# Fitting an antibody to a yippee-like protein

This site on Protein yippee-like, from Trichosporonaceae, sets a small hydrophobic patch among lysines, an arginine, glutamates and histidines. A binder has to cover the nonpolar surface while leaving the charged groups around it either paired or open to water.

Target sequence: MGRSFRVYLAGEAVFLCRKCGNHLAVHENVESKSFHGQHGKAYLVQHVVNTYTSAKAEDREMRTGVHTVRDLYCQVCHTCVGWKYDYAYTLAEKYKEGKFILERELITERADTRRDFGKPRIDEVVVSRL

Starting antibody Fv: VH: EVQLLESGGGLVQPGGSLRLSCAASGLTSSYYDLTWVRQAPGKGLEWVSGIYSYSGGTYYADSVKGRFTISRDNSKNTLYLQMNSLRAEDTAVYYCAKEHFWYDYFEYWGQGTLVTVSS VL: DIQMTQSPSSLSASVGDRVTITCRSSQGFNNDLAWYQQKPEKAPQSLIYAASTLQSGVPSRFSGSGSGTDFTLTISNLQPEDFATYYCQQYDSEPWTFGGGTKVEIK

Folding the sequences together gives this model.
């Protein structure tokens, strides 16, 4: 019981996986909207749910320098939705460490409770307080 | 319906201070990114300052950085702009605006409050 | 910072005309661009977002297009209530910046 959790976030401003509608973050968790990914605008968020990271970190050249990152995947459909910052090489960028990027082109903004993205399994738990 | 009402504008001398308020109503949650945008008489729009809902992180245009402080009081659903060391070029109508949570454009605007900085 | 350059700064037109306003950015970005309409003594109102998406309640005679550095607002079949000043605004990167405005006046 509780071994396979899928969190369902409550509220009107929820970010979803674009492919499968799985809940990823609430707008409240956005720290900055001035980021960019491979396909345009991205959001720096402090907390995500229903995700996992790649096992191997890698260095990437970004607009603000090199960072060590891991790709971030939707736990349900396994598509990439962004990345996690493991390490920033300059002091000015250290605030990113341990935080997540969600790429806007890989997510959708609608927490449409009328949409049927599938029913939770019996061992899934809805956990949300915003 | 979202409504934003600014107050606190007026006439002030250079070097003086003024505090603007923006009372927000009709918000469906406490999740709102609010911002100040100003317009000098006969001129265009200039973004001034914003505040993020979760982190409380504050951001300022270079023209006001160090002189203006944005803040909010969630118990009153009120945004503030403390303006210090005012200059003649700060003369403007000051608008409060709500950012769209997804697209970040200014979805709702208040009616504005006039600040005049003059000797 | 991304600078937004609007042209023309003003134009004169008659009811029924088609007018085109352009907005050029100093740096390329996808479609994080909005258009606002402002009537005298009033606050701006959101008109278009995401470069081409009409805000709820905006008449279909308004249209937006563009990406990268070049964006266009078109008003077809100009109406009396459309005589106003129009601003573009980028929301790709802080600080958020506006174009200088285009005043549309009755001929």

The structures here are predictions, and every outcome is computed from them rather than measured. Binder residues carry H: for the heavy chain or L: for the light chain and are numbered sequentially along each, while target residues have no prefix.

At the start, H:F101 and H:W102 of CDR-H3 lie against the patch around F15. Nearby, H:D33 pairs with K33, H:D104 with K33 and K41, and L:D32 with R104. Each variant is made from the best design so far, called the baseline, and compared with it.

## 1. What does L:W96Y do in CDR-L3?

The predicted effect of L:W96Y is positive, and this variant becomes the baseline. Tryptophan only grazes K41, whereas tyrosine forms a hydrogen bond with it. A phenolic hydroxyl can accept a hydrogen bond from lysine, so a smaller ring with a polar tip plausibly suits this charged spot better.

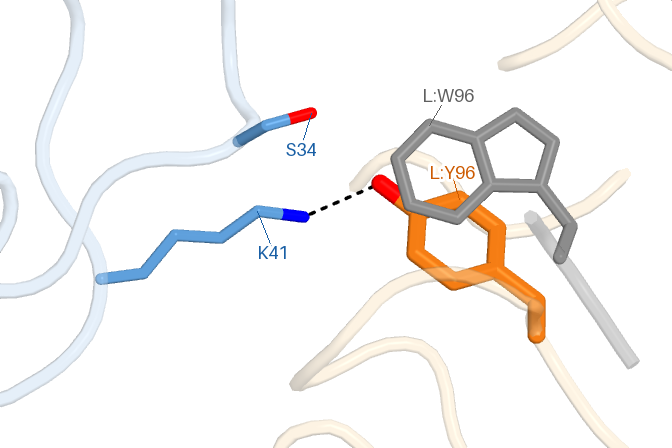
L:W96Y beside S34 and K41, with the old side chain in gray, the new one in orange and target residues in blue. Dashes in these pictures mark polar contacts in a single prediction; the text follows the consensus of the predictions, so the two can differ.

## 2. How does H:Y54S fare in CDR-H2?

H:Y54S has a neutral predicted effect, so tyrosine stays. Both side chains rest against E28, and serine adds a hydrogen bond to the V30 backbone. That bond may make up for the lost ring surface.

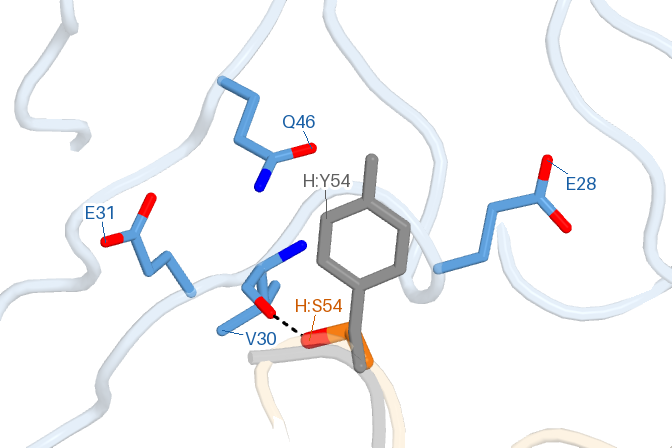
H:Y54S with target residues E28, V30, E31 and Q46.

## 3. What happens next door with H:S55K?

For H:S55K the prediction is neutral, and the baseline stands. Serine only brushes E31, and lysine finds no lasting partner on the target. A nearby glutamate does not guarantee a salt bridge, since a flexible lysine can simply remain in water.

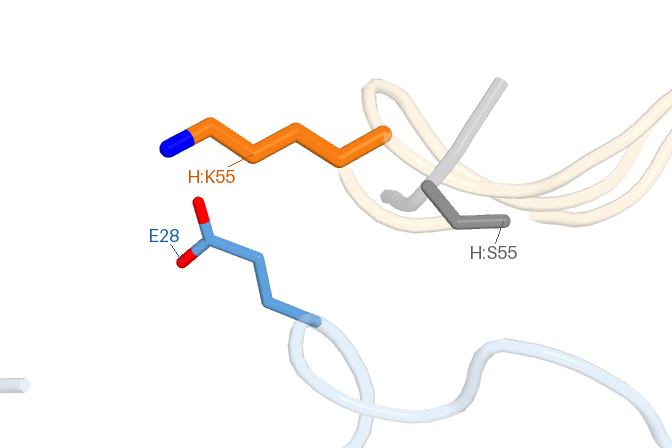
H:S55K near E28, with the old binder laid onto the new pose.

## 4. What follows from H:Y54I?

H:Y54I has a negative predicted effect and is dropped. Tyrosine lies against E28, but the isoleucine variant cannot be placed reliably on the target, so its contacts are unknown. A purely nonpolar, beta-branched side chain may fit poorly on a polar surface that accepts both tyrosine and serine.

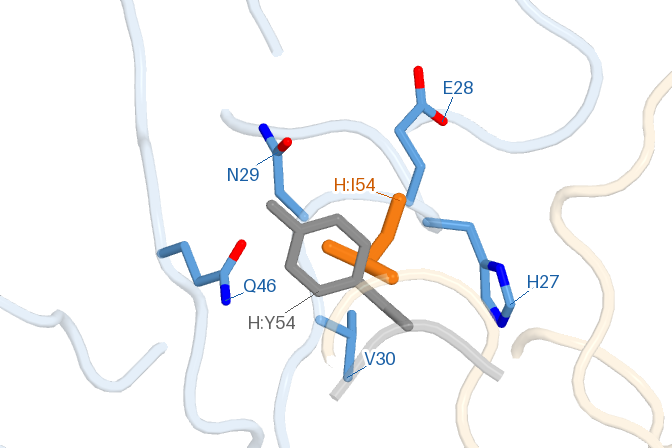
H:Y54I with H27, E28, N29, V30 and Q46 of the target.

## 5. How does H:D33N play out in CDR-H1?

The predicted effect of H:D33N is neutral, and aspartate remains. Its salt bridge to K33 gives way to glancing contacts between asparagine and both H27 and K33. Removing the charge costs little, perhaps because H:D104 also pairs with K33 in the baseline.

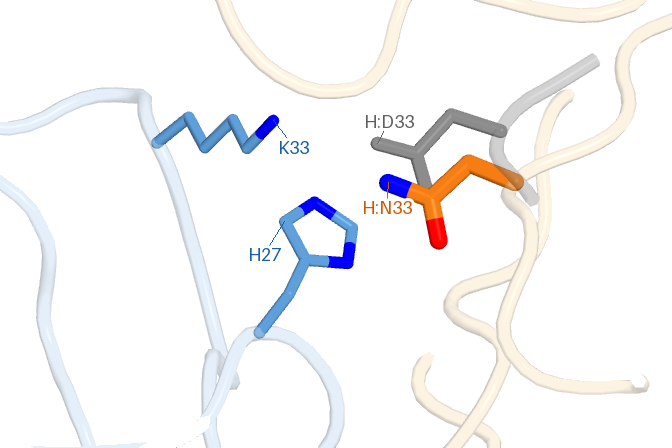
H:D33N beside target residues H27 and K33.

## 6. What does H:Y54N change?

H:Y54N comes out neutral in the prediction and is not carried forward. Asparagine keeps tyrosine's contact with E28 and adds a hydrogen bond to that residue's backbone. As with serine, a small polar side chain seems able to stand in for the ring.

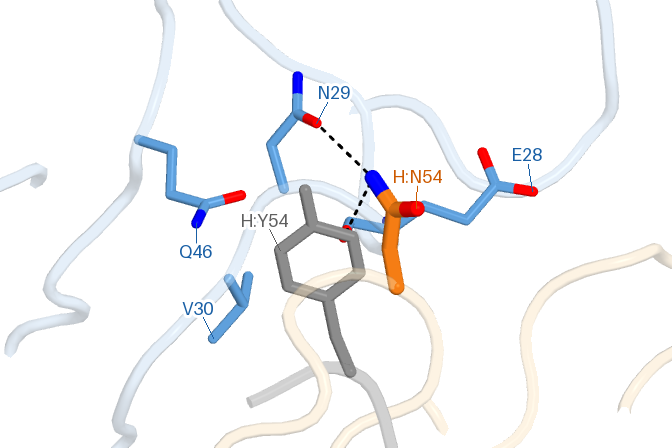
H:Y54N with target residues E28, N29, V30 and Q46.

## 7. What comes of H:S55R?

With H:S55R the predicted effect is neutral, leaving the baseline as it is. Serine's faint contact with E31 is lost, and arginine settles on no target residue. Although its guanidinium group is well shaped for pairing with a carboxylate, it behaves here much as lysine does.

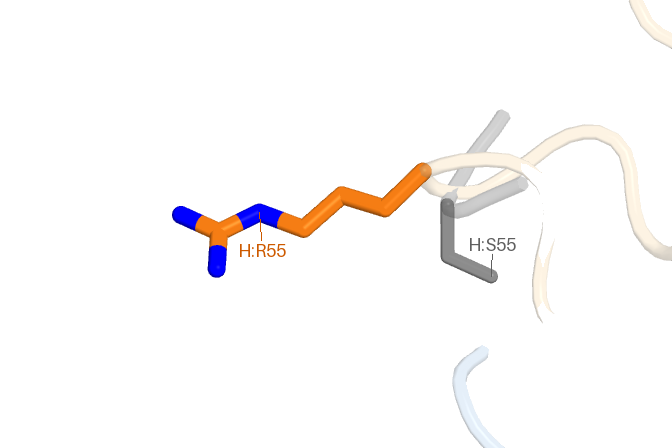
H:S55R with the old binder laid onto the new pose and no target residue close enough to draw.

## 8. How does L:Y96L fare?

The predicted effect of L:Y96L is negative, so tyrosine is kept. Leucine has no side-chain group that could reproduce the hydrogen bond to K41, and the variant yields no trustworthy arrangement of the complex. A plausible reading is that bare hydrocarbon makes a poor neighbor for the lysine's charge.

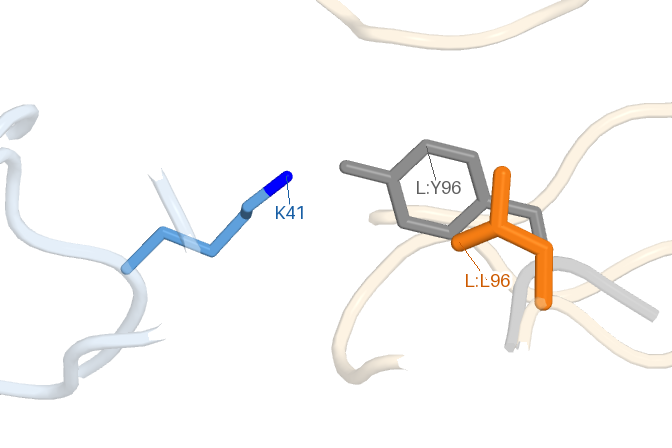
L:Y96L beside target residue K41.

## 9. What does H:W102S do in CDR-H3?

H:W102S has a strongly negative predicted effect and is discarded. Tryptophan nestles among F15, R104, I107, T108 and E109, while its backbone forms a hydrogen bond with Y43. With serine, the binder's placement becomes too uncertain to assign contacts. Such a small polar residue probably cannot cover the nonpolar surface of F15, I107 and the stems of the charged side chains.

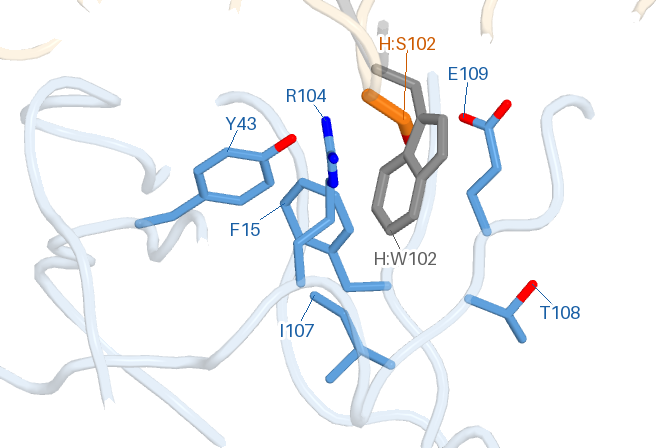
H:W102S among F15, Y43, R104, I107, T108 and E109 of the target.

## 10. What happens with H:S55G?

H:S55G is predicted to be neutral, and serine stays. A marginal contact with E31 is exchanged for an equally marginal one with E28. Since glycine, lysine and arginine all do about as well as serine, this side chain appears to contribute little to the baseline.

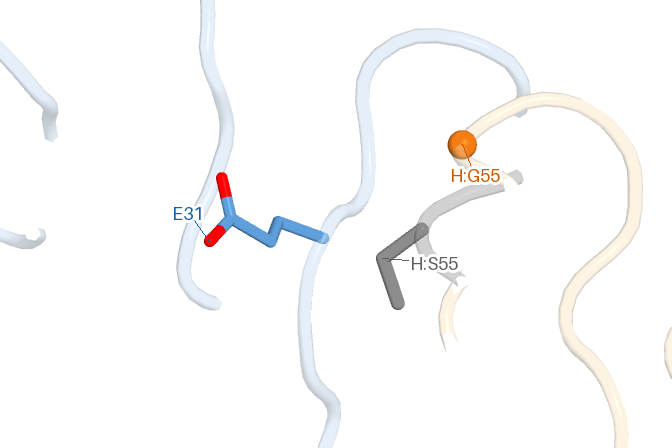
H:S55G near target residue E31.

## 11. What follows from L:Y96K?

The prediction for L:Y96K is neutral, and the baseline keeps tyrosine. The hydrogen bond to K41 disappears, and the new lysine holds no steady contact, so the contacts do not explain the result. Lysine may turn its charged tip toward water, which would offer leucine no benefit. The K41 bond alone therefore cannot account for this position's preferences.

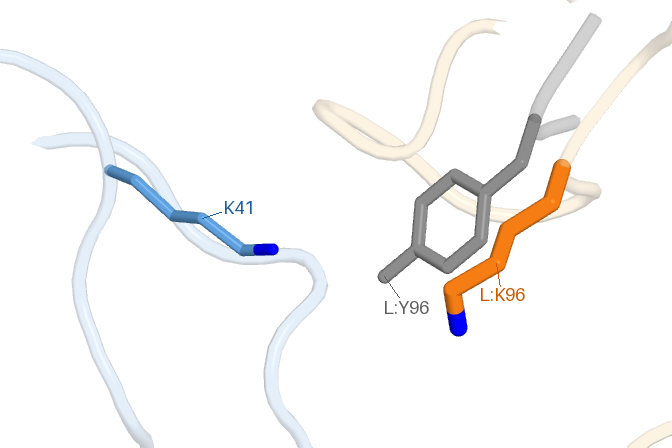
L:Y96K beside target residue K41.

## 12. How does L:D92N play out in CDR-L3?

L:D92N has a neutral predicted effect and is not adopted. Like aspartate, asparagine forms hydrogen bonds to H36 through both backbone and side chain, though it loses the close packing on that histidine. The interaction seems to depend more on hydrogen bonding than on negative charge.

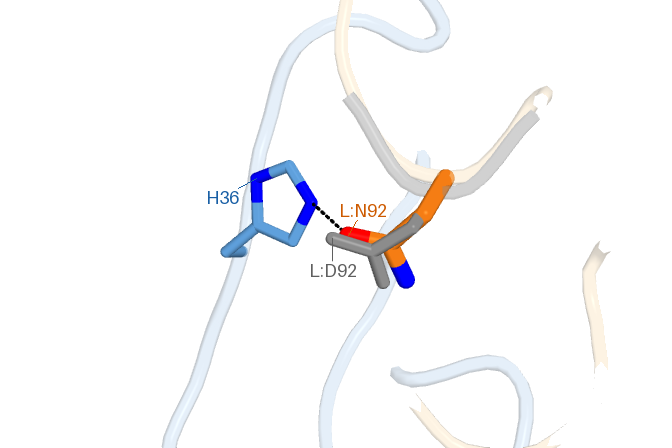
L:D92N beside target residue H36.

## 13. What does H:Y31W change in CDR-H1?

The predicted effect of H:Y31W is neutral, so tyrosine remains. Either ring leans on E28, and the larger indole picks up no new partner. Tyrosine apparently supplies all the surface that this contact can use.

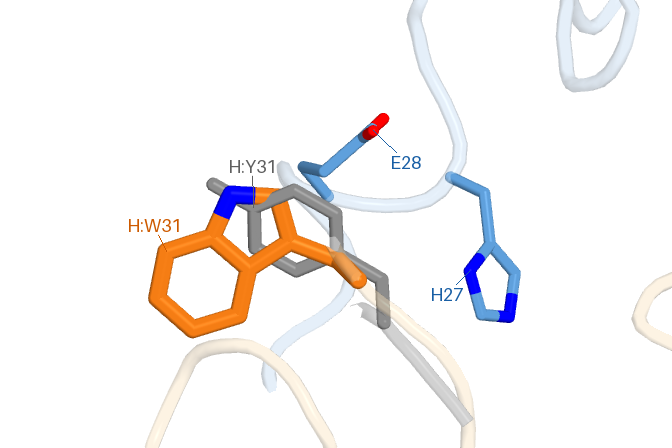
H:Y31W with target residues H27 and E28.

## 14. What comes of H:S53Q in CDR-H2?

For H:S53Q the computed effect is neutral, and the mutation is set aside. Serine sits just within reach of H27, while glutamine, despite its length, makes no persistent contact. There seems to be little to lose at this position, and nothing is gained.

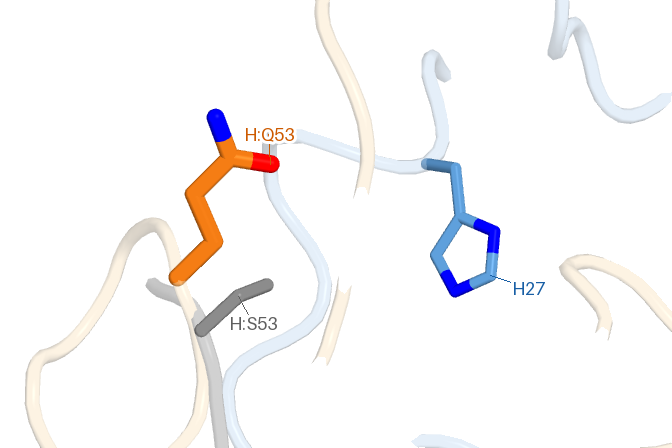
H:S53Q near target residue H27.

## 15. How does H:Y54H fare?

H:Y54H is neutral in the prediction, and the baseline is unchanged. Histidine rests on E28 as tyrosine does, and adds hydrogen bonds to the E28 backbone and to Q46. These may merely replace bonds to water. Tyrosine, serine, asparagine and histidine all carry a polar group and lack isoleucine's beta branch, and either feature could explain why they are tolerated.

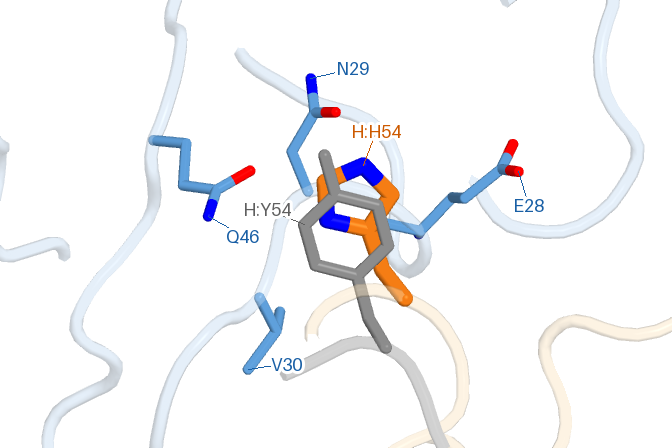
H:Y54H with target residues E28, V30, N29 and Q46.

## 16. What happens with H:W102F?

The predicted effect of H:W102F is strongly positive, and this variant becomes the baseline. Phenylalanine keeps tryptophan's contacts with F15, R104, I107, T108 and E109, along with the backbone hydrogen bond to Y43. Its backbone now also bonds to R104, and H:D104 gains a hydrogen bond to Y43. The smaller ring may let the loop seat more closely while still covering the patch, which serine is too small to do.

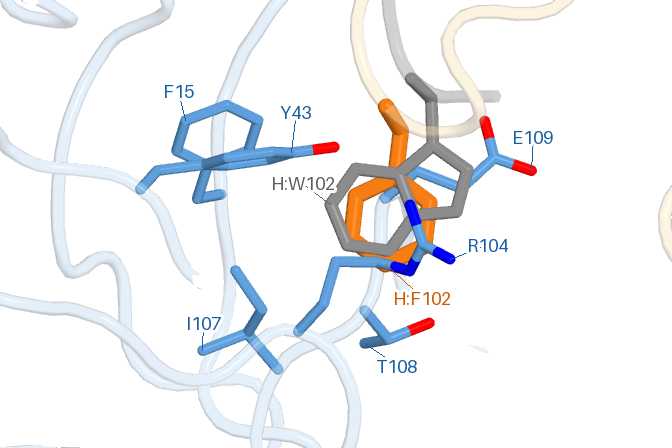
H:W102F among F15, Y43, R104, I107, T108 and E109 of the target.

## What does this target want from a binder?

The best design carries L:W96Y/H:W102F, and the predicted effect relative to the start is strongly positive.

Its sequence: VH: EVQLLESGGGLVQPGGSLRLSCAASGLTSSYYDLTWVRQAPGKGLEWVSGIYSYSGGTYYADSVKGRFTISRDNSKNTLYLQMNSLRAEDTAVYYCAKEHFFYDYFEYWGQGTLVTVSS VL: DIQMTQSPSSLSASVGDRVTITCRSSQGFNNDLAWYQQKPEKAPQSLIYAASTLQSGVPSRFSGSGSGTDFTLTISNLQPEDFATYYCQQYDSEPYTFGGGTKVEIK

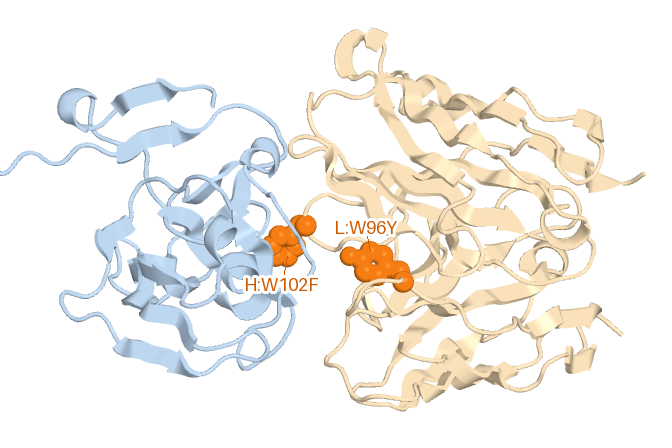
The whole final complex, with the target in pale blue, the binder in pale orange and the side chains of L:W96Y/H:W102F as orange spheres.

The predictions favor an aromatic center in CDR-H3. H:F102 covers the patch around F15 and I107, where phenylalanine does far better than tryptophan and serine far worse. Its neighbor H:F101, which is never varied, lies against A13, F15, H27 and E109.

Around that center, the favored design meets basic residues with acids: H:D33 with K33, H:D104 with K33 and K41, and L:D32 with R104. Of these only H:D33 is tested, and it tolerates asparagine, as does L:D92 beside H36. At L:96, near K41, the predictions favor a polar tip, with tyrosine and lysine about level. H:54 accepts polar side chains of quite different sizes against E28.

The choices to avoid are a small polar residue such as serine at H:102 and purely aliphatic ones such as isoleucine at H:54 or leucine at L:96. Longer side chains at H:53 and H:55, or a larger ring at H:31, bring no predicted gain. The largest gain comes from adjusting the size of a ring that is already central to the interface.